Q: The target is a shikimate kinase from Bacillota: MKNIILIGMPASGKSTAGVLLAKTVGYGFIDSDLLIQNQQKRLLCEIIEREGAEKFIEIEENVNGALWAERCVVATGGSVVYGERAMKHLKELGTVVYLELSLAEVERRLKNIARRGVVMRRQGETLAELYAERAPLYEKYADATVACDGLGLEETVRAIAAAVGL

The starting binder is a 121-residue nanobody: QVQLVESGGALVQPGGSLRLSCAASGFTLRYYTMRWYRQAPGKEREWVAGITPRTRATSYEDSVEGRFTISRDDARNTVYLQMNSLKPEDTAVYYCAAVAFVGDLGIVDYWGQGTQVTVSS

The predicted pose of the binder on its target:
């Protein structure tokens, strides 16, 4: 059986649904962000703050592009889709499942996130810009899409399992 | 060293035009949403315009839509704000900001020092 690779926006439940899915279907679980932290001996935020977004994306691509697993659910970071080489590898490694949320649902789930620097009347503009940038990439790389709006955690797990024929 | 440097601010008459530039050094704009903000005397800083890195989707605050145009030139590592039909209420210090969402964990933002735009007769 191929691995199950989860991609999607922040708050889509990649990690939480991924762990529960793995337990439910008897698979292993890998969080590629934790692999990055373990390799780098630093928190992701420390890498990003000290070395910037560009270096982080390079590290993310290298870690995900070298990942090996069997019968695992792999949760990926939201920016993994910027790495073309990593995504090619992940699609060979398993079935890529996009945990899709509408922009409104992402906003609802992420409410109350404090923003450093500027308090903006139009905070949704940041997420709208990110969504417009990333959603086409998630759609491009997905082997299957699970519409997660309105689903709780267990419903999401069942939908992923159904989408991959488990 | 990460740096954003705005330029192009000037004194201009009502109805005039001005083009602001924001040059980045120490990083590339490729992964960043670029934004312009402004702060008038005695007021809080407010968002003016934004442009996304890959799709180039633009957005504007209601009072400037149709008059201002944000653009980016990633080869030159520079973002622009074309301001037309300027009004006295556009008088402010204009700031450039770069914002990236990286992974699921963080927001990275960098800020420029600002450039003064004054619209008066």
């Amino acid at each position: 059986m191929k691995n199950i690779i989860l991609i999607g926006m922040p708050a889509s439940g990649k990690s939480t649904a991924g762990v529960l899915l793995a337990k439910t279907v008897g698979y292993g679980f890998i969080d590629s962000d934790l692999l990055i932290q373990n390799q780098q001996k630093r928190l992701l935020c420390e890498i990003i703050e000290r070395e910037g977004a560009e270096k982080f994306i390079e590290i993310e691509e290298n870690v995900n592009g070298a990942l090996w697993a069997e019968r695992c659910v792999v949760a990926t970071g939201g920016s993994v889709v910027y790495g073309e080489r990593a995504m090619k590898h992940l699609k060979e490694l398993g079935t890529v499942v996009y945990l899709e949320l509408s922009l409104a649902e992402v906003e609802r789930r992420l409410k109350n996130i404090a923003r450093r620097g500027v308090v903006m009347r139009r905070q949704g503009e940041t997420l709208a810009e990110l969504y417009a940038e990333r959603a086409p990439l998630y759609e491009k790389y997905a082997d299957a899409t699970v519409a997660c709006d309105g689903l709780g955690l267990e419903e999401t797990v069942r939908a992923i399992a159904a989408a991959v024929g488990l | 060293q990460v740096q954003l440097v705005e330029s192009g601010g000037a004194l201009v008459q009502p109805g005039g035009s001005l083009r602001l530039s924001c040059a980045a050094s120490g990083f590339t704009l490729r992964y960043y949403t670029m934004r312009w903000y402004r702060q008038a005397p005695g007021k809080e800083r407010e968002w003016v315009a934004g442009i996304t890195p890959r799709t180039r989707a633009t957005s504007y605050e209601d009072s400037v839509e149709g008059r201002f145009t944000i653009s980016r030139d990633d080869a030159r590592n520079t973002v622009y704000l074309q301001m037309n039909s300027l009004k006295p209420e556009d008088t402010a210090v204009y700031y450039c900001a770069a914002v990236a969402f990286v992974g699921d964990l963080g927001i990275v933002d960098y800020w420029g020092q600002g450039t003064q735009v004054t619209v008066s007769s």

Where do they meet?

A: Numbering each chain sequentially, the binder's CDR1 lies against target Glu54 and Ile57. CDR2 and nearby residues follow the target helix bearing Glu129 and Glu133. CDR3 reaches a hydrophobic patch around target Ile48 and Phe56, and the loops holding Pro10 and Ser79. None of these binders has been made or tested; structures and outcomes alike are computed.

Q: Is the binder replacement Tyr31→Ile an improvement or a regression?

A: A predicted improvement, and this mutant becomes the working design. In CDR1, isoleucine keeps tyrosine's contacts with target Glu54 and Ile57 and adds Ala53, so a compact hydrophobic group may fit this surface better. Elsewhere, binder Leu105 and Val108 gain contact with target Pro10 and Ala53, while binder Thr33 and Thr52 leave target Glu129, and binder Arg35 loses its hydrogen bond to target Thr126.

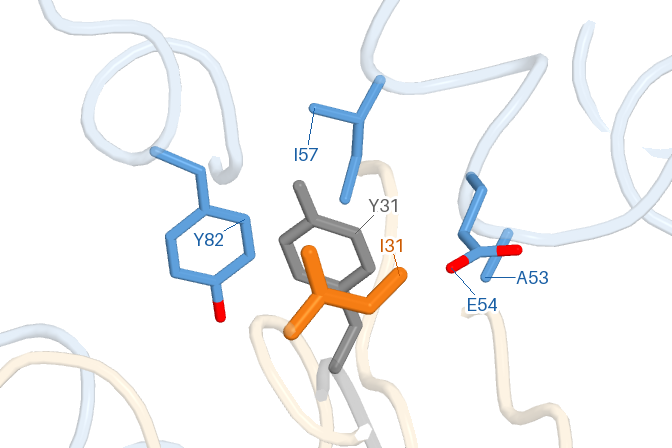
Tyr31→Ile near target Ala53, Glu54 and Ile57, with the old side chain gray, the new one orange and target residues blue. Throughout, dashed lines are the polar contacts of just the one model drawn; the text follows the consensus of the predictions, so the two can differ.

Q: Would Pro53→Lys disrupt binding?

A: Yes, severely, by prediction, so proline stays. This CDR2 residue rests against target Glu133, whereas the lysine mutant has no reliable bound arrangement. Lysine might seem suited to an acidic neighbor, but proline's rigid ring probably matters more for shaping the loop.

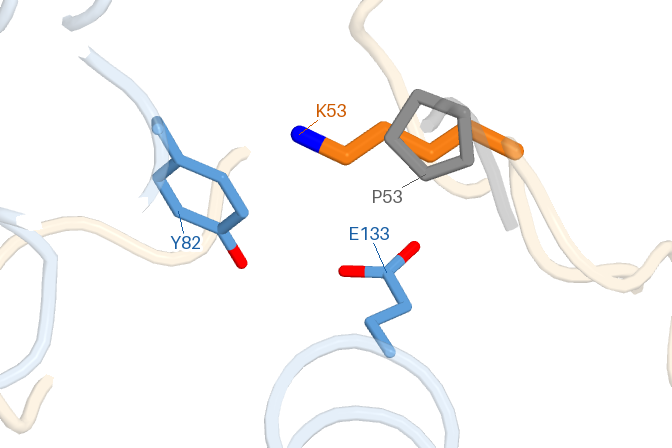
Pro53→Lys near target Tyr82 and Glu133.

Q: Does the Val102→Arg mutant bind less well than the working design?

A: Yes, it is expected to bind far less well, and is dropped. This CDR3 valine nestles among target Ile48, Ala53, Phe56 and Ile57. With arginine, the binder cannot be placed with confidence, plausibly because a long, charged side chain is costly to bury in a hydrophobic patch.

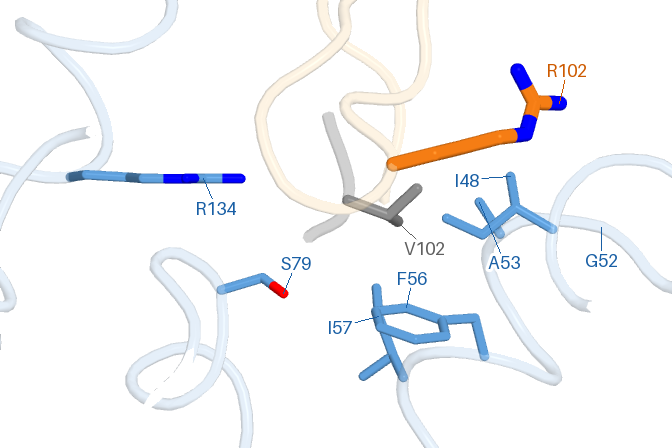
Val102→Arg near target Ile48, Ala53, Phe56 and Ile57.

Q: How is binding affected by Gly103→Phe?

A: Very negatively, as modelled, so glycine remains. Its backbone, in CDR3, hydrogen bonds to target Ser79 and Arg134, and the mutant yields no convincing complex. Such a close approach may leave no room for a ring, or may require a bend that glycine adopts most easily.

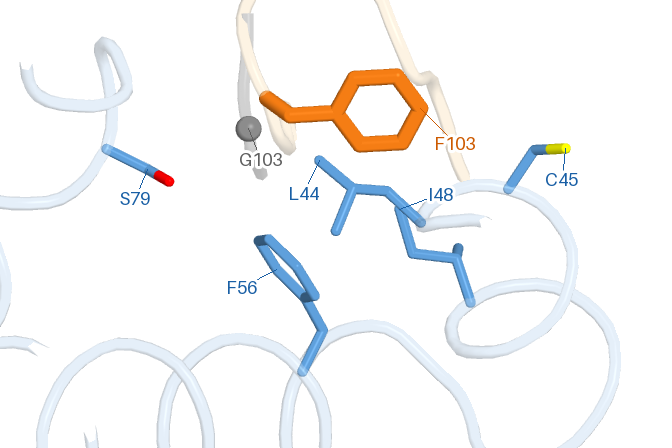
Gly103→Phe near target Ile48, Phe56 and Ser79.

Q: If the binder carried Ala57→Met, would binding get stronger?

A: No, predicted binding stays about the same, and the working design is unchanged. This CDR2 alanine has no lasting contact with the target. Methionine reaches target Ala132, but perhaps gains too little to repay the cost of holding a flexible chain still.

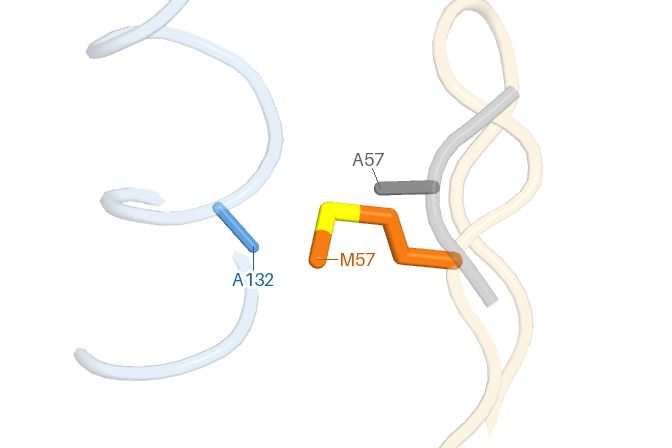
Ala57→Met near target Ala132.

Q: Is it a worse binder after Arg54→Glu?

A: Yes, it is predicted to be far worse, so arginine is kept. From CDR2, arginine lies against target Tyr82, hydrogen bonds to that residue's backbone and forms a salt bridge with target Glu133. The mutant has no dependable pose. Reversing the charge likely turns attraction into repulsion.

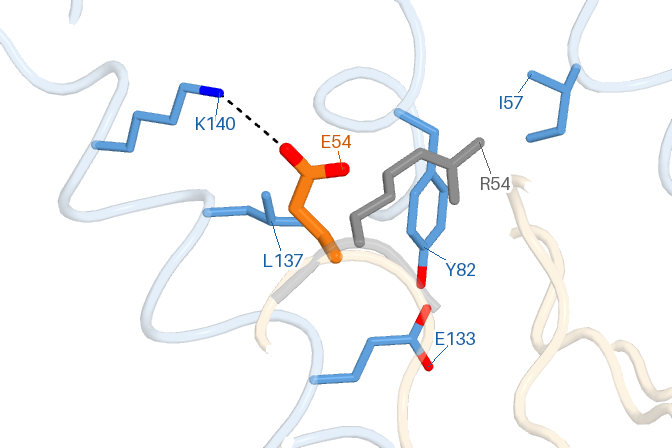
Arg54→Glu near target Tyr82 and Glu133.

Q: Is Phe101→Val a step forward or back?

A: Forward, in computed binding, and it joins the working design. This CDR3 position gives up contact with target Thr126 and Glu129, but still touches Leu130 and keeps its backbone hydrogen bond to Arg134. Binder Arg35 regains its bond to target Thr126, and binder Thr52 returns to target Glu129. Removing the bulky ring may let the helix settle closer.

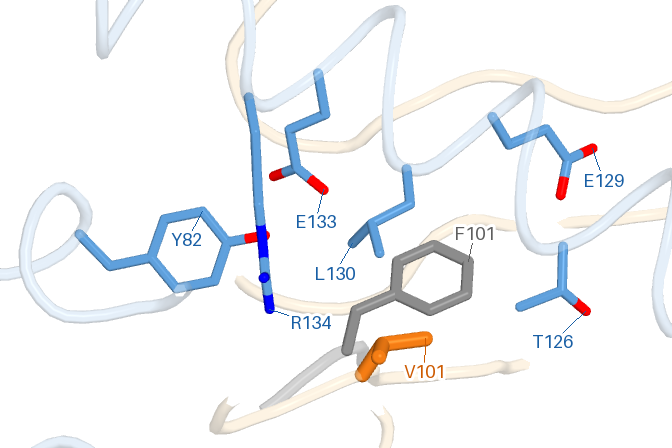
Phe101→Val near target Thr126, Glu129, Leu130 and Arg134.

Q: Would Tyr32→Lys disturb binding?

A: Yes, the predicted loss is large, and tyrosine stays. In CDR1 it both leans on target Glu54 and hydrogen bonds to it. Lysine could in principle pair with that glutamate, yet no trustworthy complex emerges, suggesting that charge cannot substitute for the ring's shape and packing.

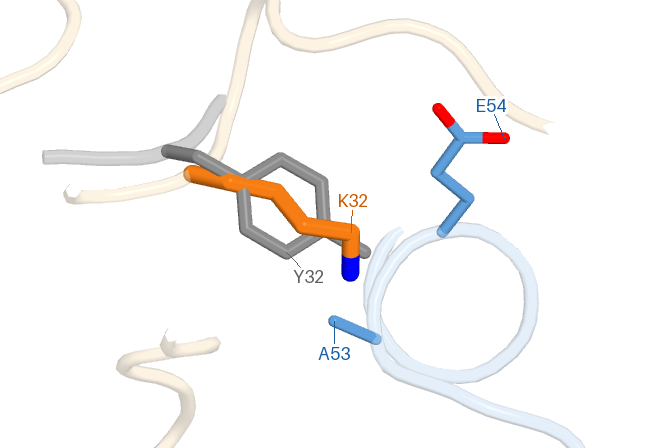
Tyr32→Lys near target Ala53 and Glu54.

Q: Does the Val101→Met mutant bind less well?

A: Yes, less well by prediction, so valine is retained. Methionine preserves the contact with target Leu130 and the backbone bond to Arg134. Farther away, binder Thr28 gains a hydrogen bond to target Glu54, but binder Tyr32 loses its hold on that residue and binder Leu105 leaves target Pro10. The longer side chain may shift how the nanobody sits.

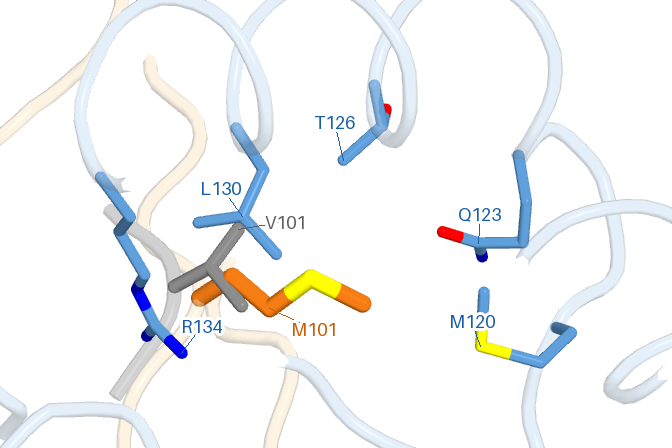
Val101→Met near target Thr126, Leu130 and Arg134.

Q: What does Ala57→Tyr do to binding?

A: It improves modelled binding and is carried forward. Alanine only grazes target Ala132, whereas tyrosine sits firmly against it. Methionine reaches the same residue without benefit, although in an earlier working design, so the advantage may lie in a broad, rigid ring.

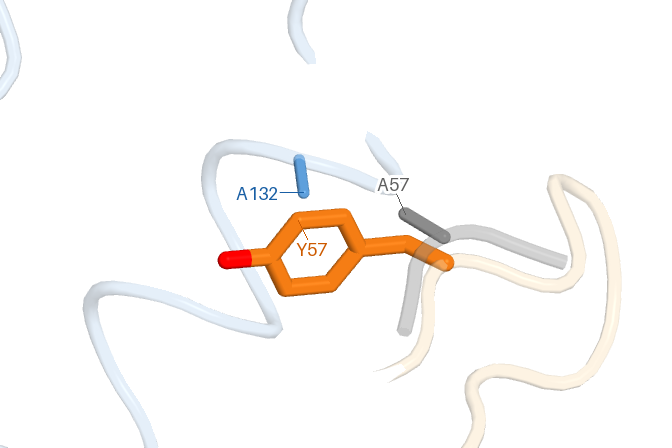
Ala57→Tyr near target Ala132.

Q: With Gly50→Tyr, would binding strengthen?

A: No, it is expected to weaken, so glycine stays. At this CDR2 position, tyrosine turns a marginal contact with target Glu129 into a fuller one, and binder Thr55 picks up target Pro136. However, binder Trp47 and Thr52 lose target Glu125 and Glu129, respectively. The added bulk seems to crowd its neighbors off the helix.

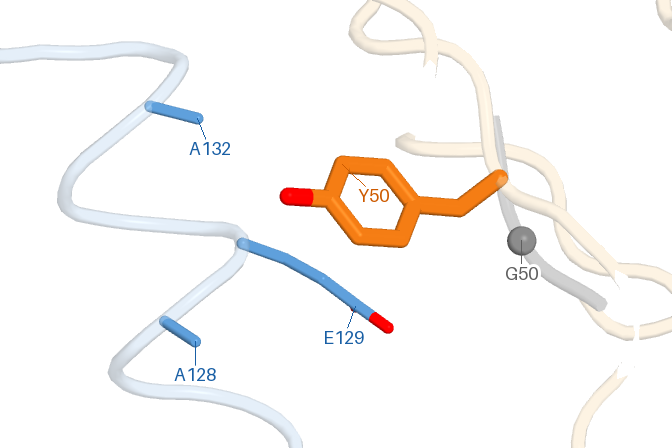
Gly50→Tyr near target Ala128, Glu129 and Ala132.

Q: Is the binder worse after Thr28→Met?

A: No, it is predicted to bind about the same, and the working design keeps threonine. This CDR1 residue hydrogen bonds to target Glu54, which methionine merely brushes. That particular bond apparently contributes little, perhaps because water competes for it.

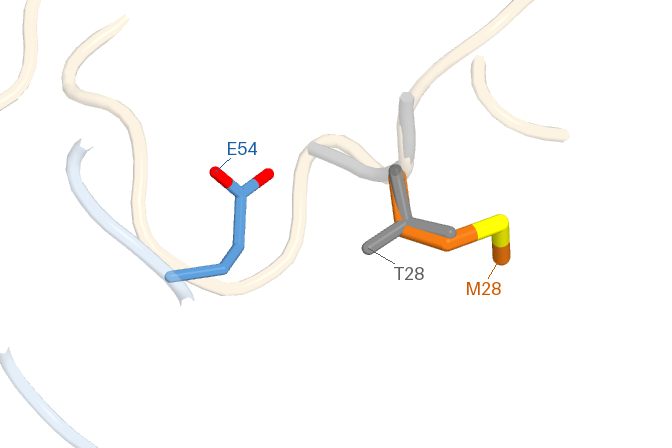
Thr28→Met near target Glu54.

Q: Is Leu29→Phe a gain or a loss for binding?

A: A predicted gain, and it enters the working design. Neither side chain touches the target consistently. Binder Thr28 now lies against target Glu54 and bonds to it through the backbone, while binder Ile31 loses target Ala53 and Ile57. Phenylalanine may reshape CDR1 from within, but the contacts alone do not explain the gain.

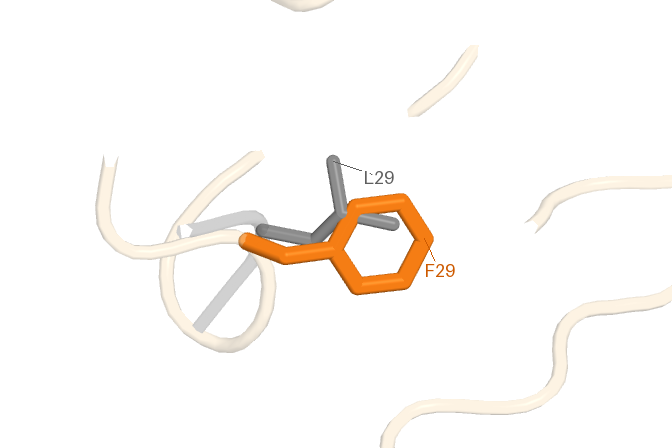
Leu29→Phe, with no target residue close enough to be drawn.

Q: Would Val102→Leu impair binding?

A: Yes, computed binding is weaker, so valine remains. Both touch target Ile48, Ala53, Phe56 and Ile57, so the contacts offer no explanation. Taken with the arginine mutant, this suggests that the patch prefers a short hydrophobic side chain.

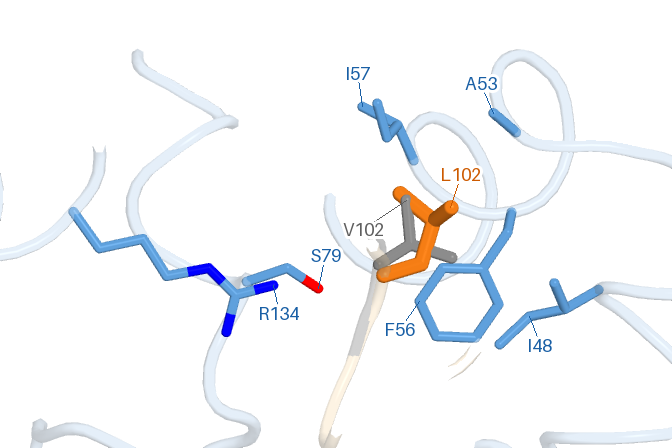
Val102→Leu near target Ile48, Ala53, Phe56 and Ile57.

Q: Does Tyr57→Leu leave the nanobody binding less well?

A: Yes, according to the prediction, and tyrosine is kept. In the working design, the ring spans target Glu129 and Ala132, while leucine reaches only Ala132. As with methionine, an aliphatic chain seems unable to match the ring's coverage of the helix.

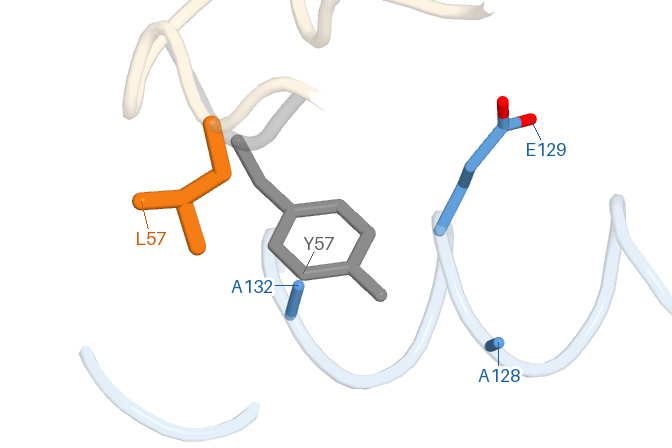
Tyr57→Leu near target Ala128, Glu129 and Ala132.

Q: Which design comes out best overall?

A: The one combining Tyr31→Ile, Phe101→Val, Ala57→Tyr and Leu29→Phe, which is predicted to bind far better than the start, with a confidently modelled interface: QVQLVESGGALVQPGGSLRLSCAASGFTFRIYTMRWYRQAPGKEREWVAGITPRTRYTSYEDSVEGRFTISRDDARNTVYLQMNSLKPEDTAVYYCAAVAVVGDLGIVDYWGQGTQVTVSS

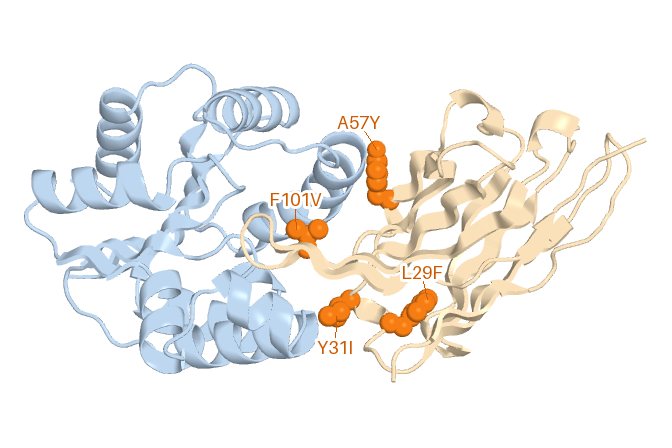
The final complex, with the target pale blue, the binder pale orange and side chains that differ from the start as orange spheres.

Q: What does this target want from a binder?

A: The predictions favor a compact CDR3 tip: Val101 against target Leu130, Val102 in the hydrophobic patch, and Gly103 offering its backbone to target Ser79 and Arg134. Beside them, binder Asp104 pairs with target Lys14 and binder Leu105 covers target Pro10 and Leu110, though neither is varied here.

Along the acidic helix, they favor binder Pro53 and a positive Arg54 at target Glu133, with an aromatic Tyr57 over target Glu129 and Ala132. Binder Thr52 and Thr55 add hydrogen bonds there, and binder Arg35 a salt bridge. In CDR1, they favor Ile31 and the ring of Tyr32 against target Glu54, with binder Phe29 behind them.

In the binder, they argue against longer side chains than valine at 101 and 102, bulky rings replacing Gly50 or Gly103, and a negative charge at 54. They also disfavor trading Pro53 or Tyr32 for lysine, even with a target glutamate close by.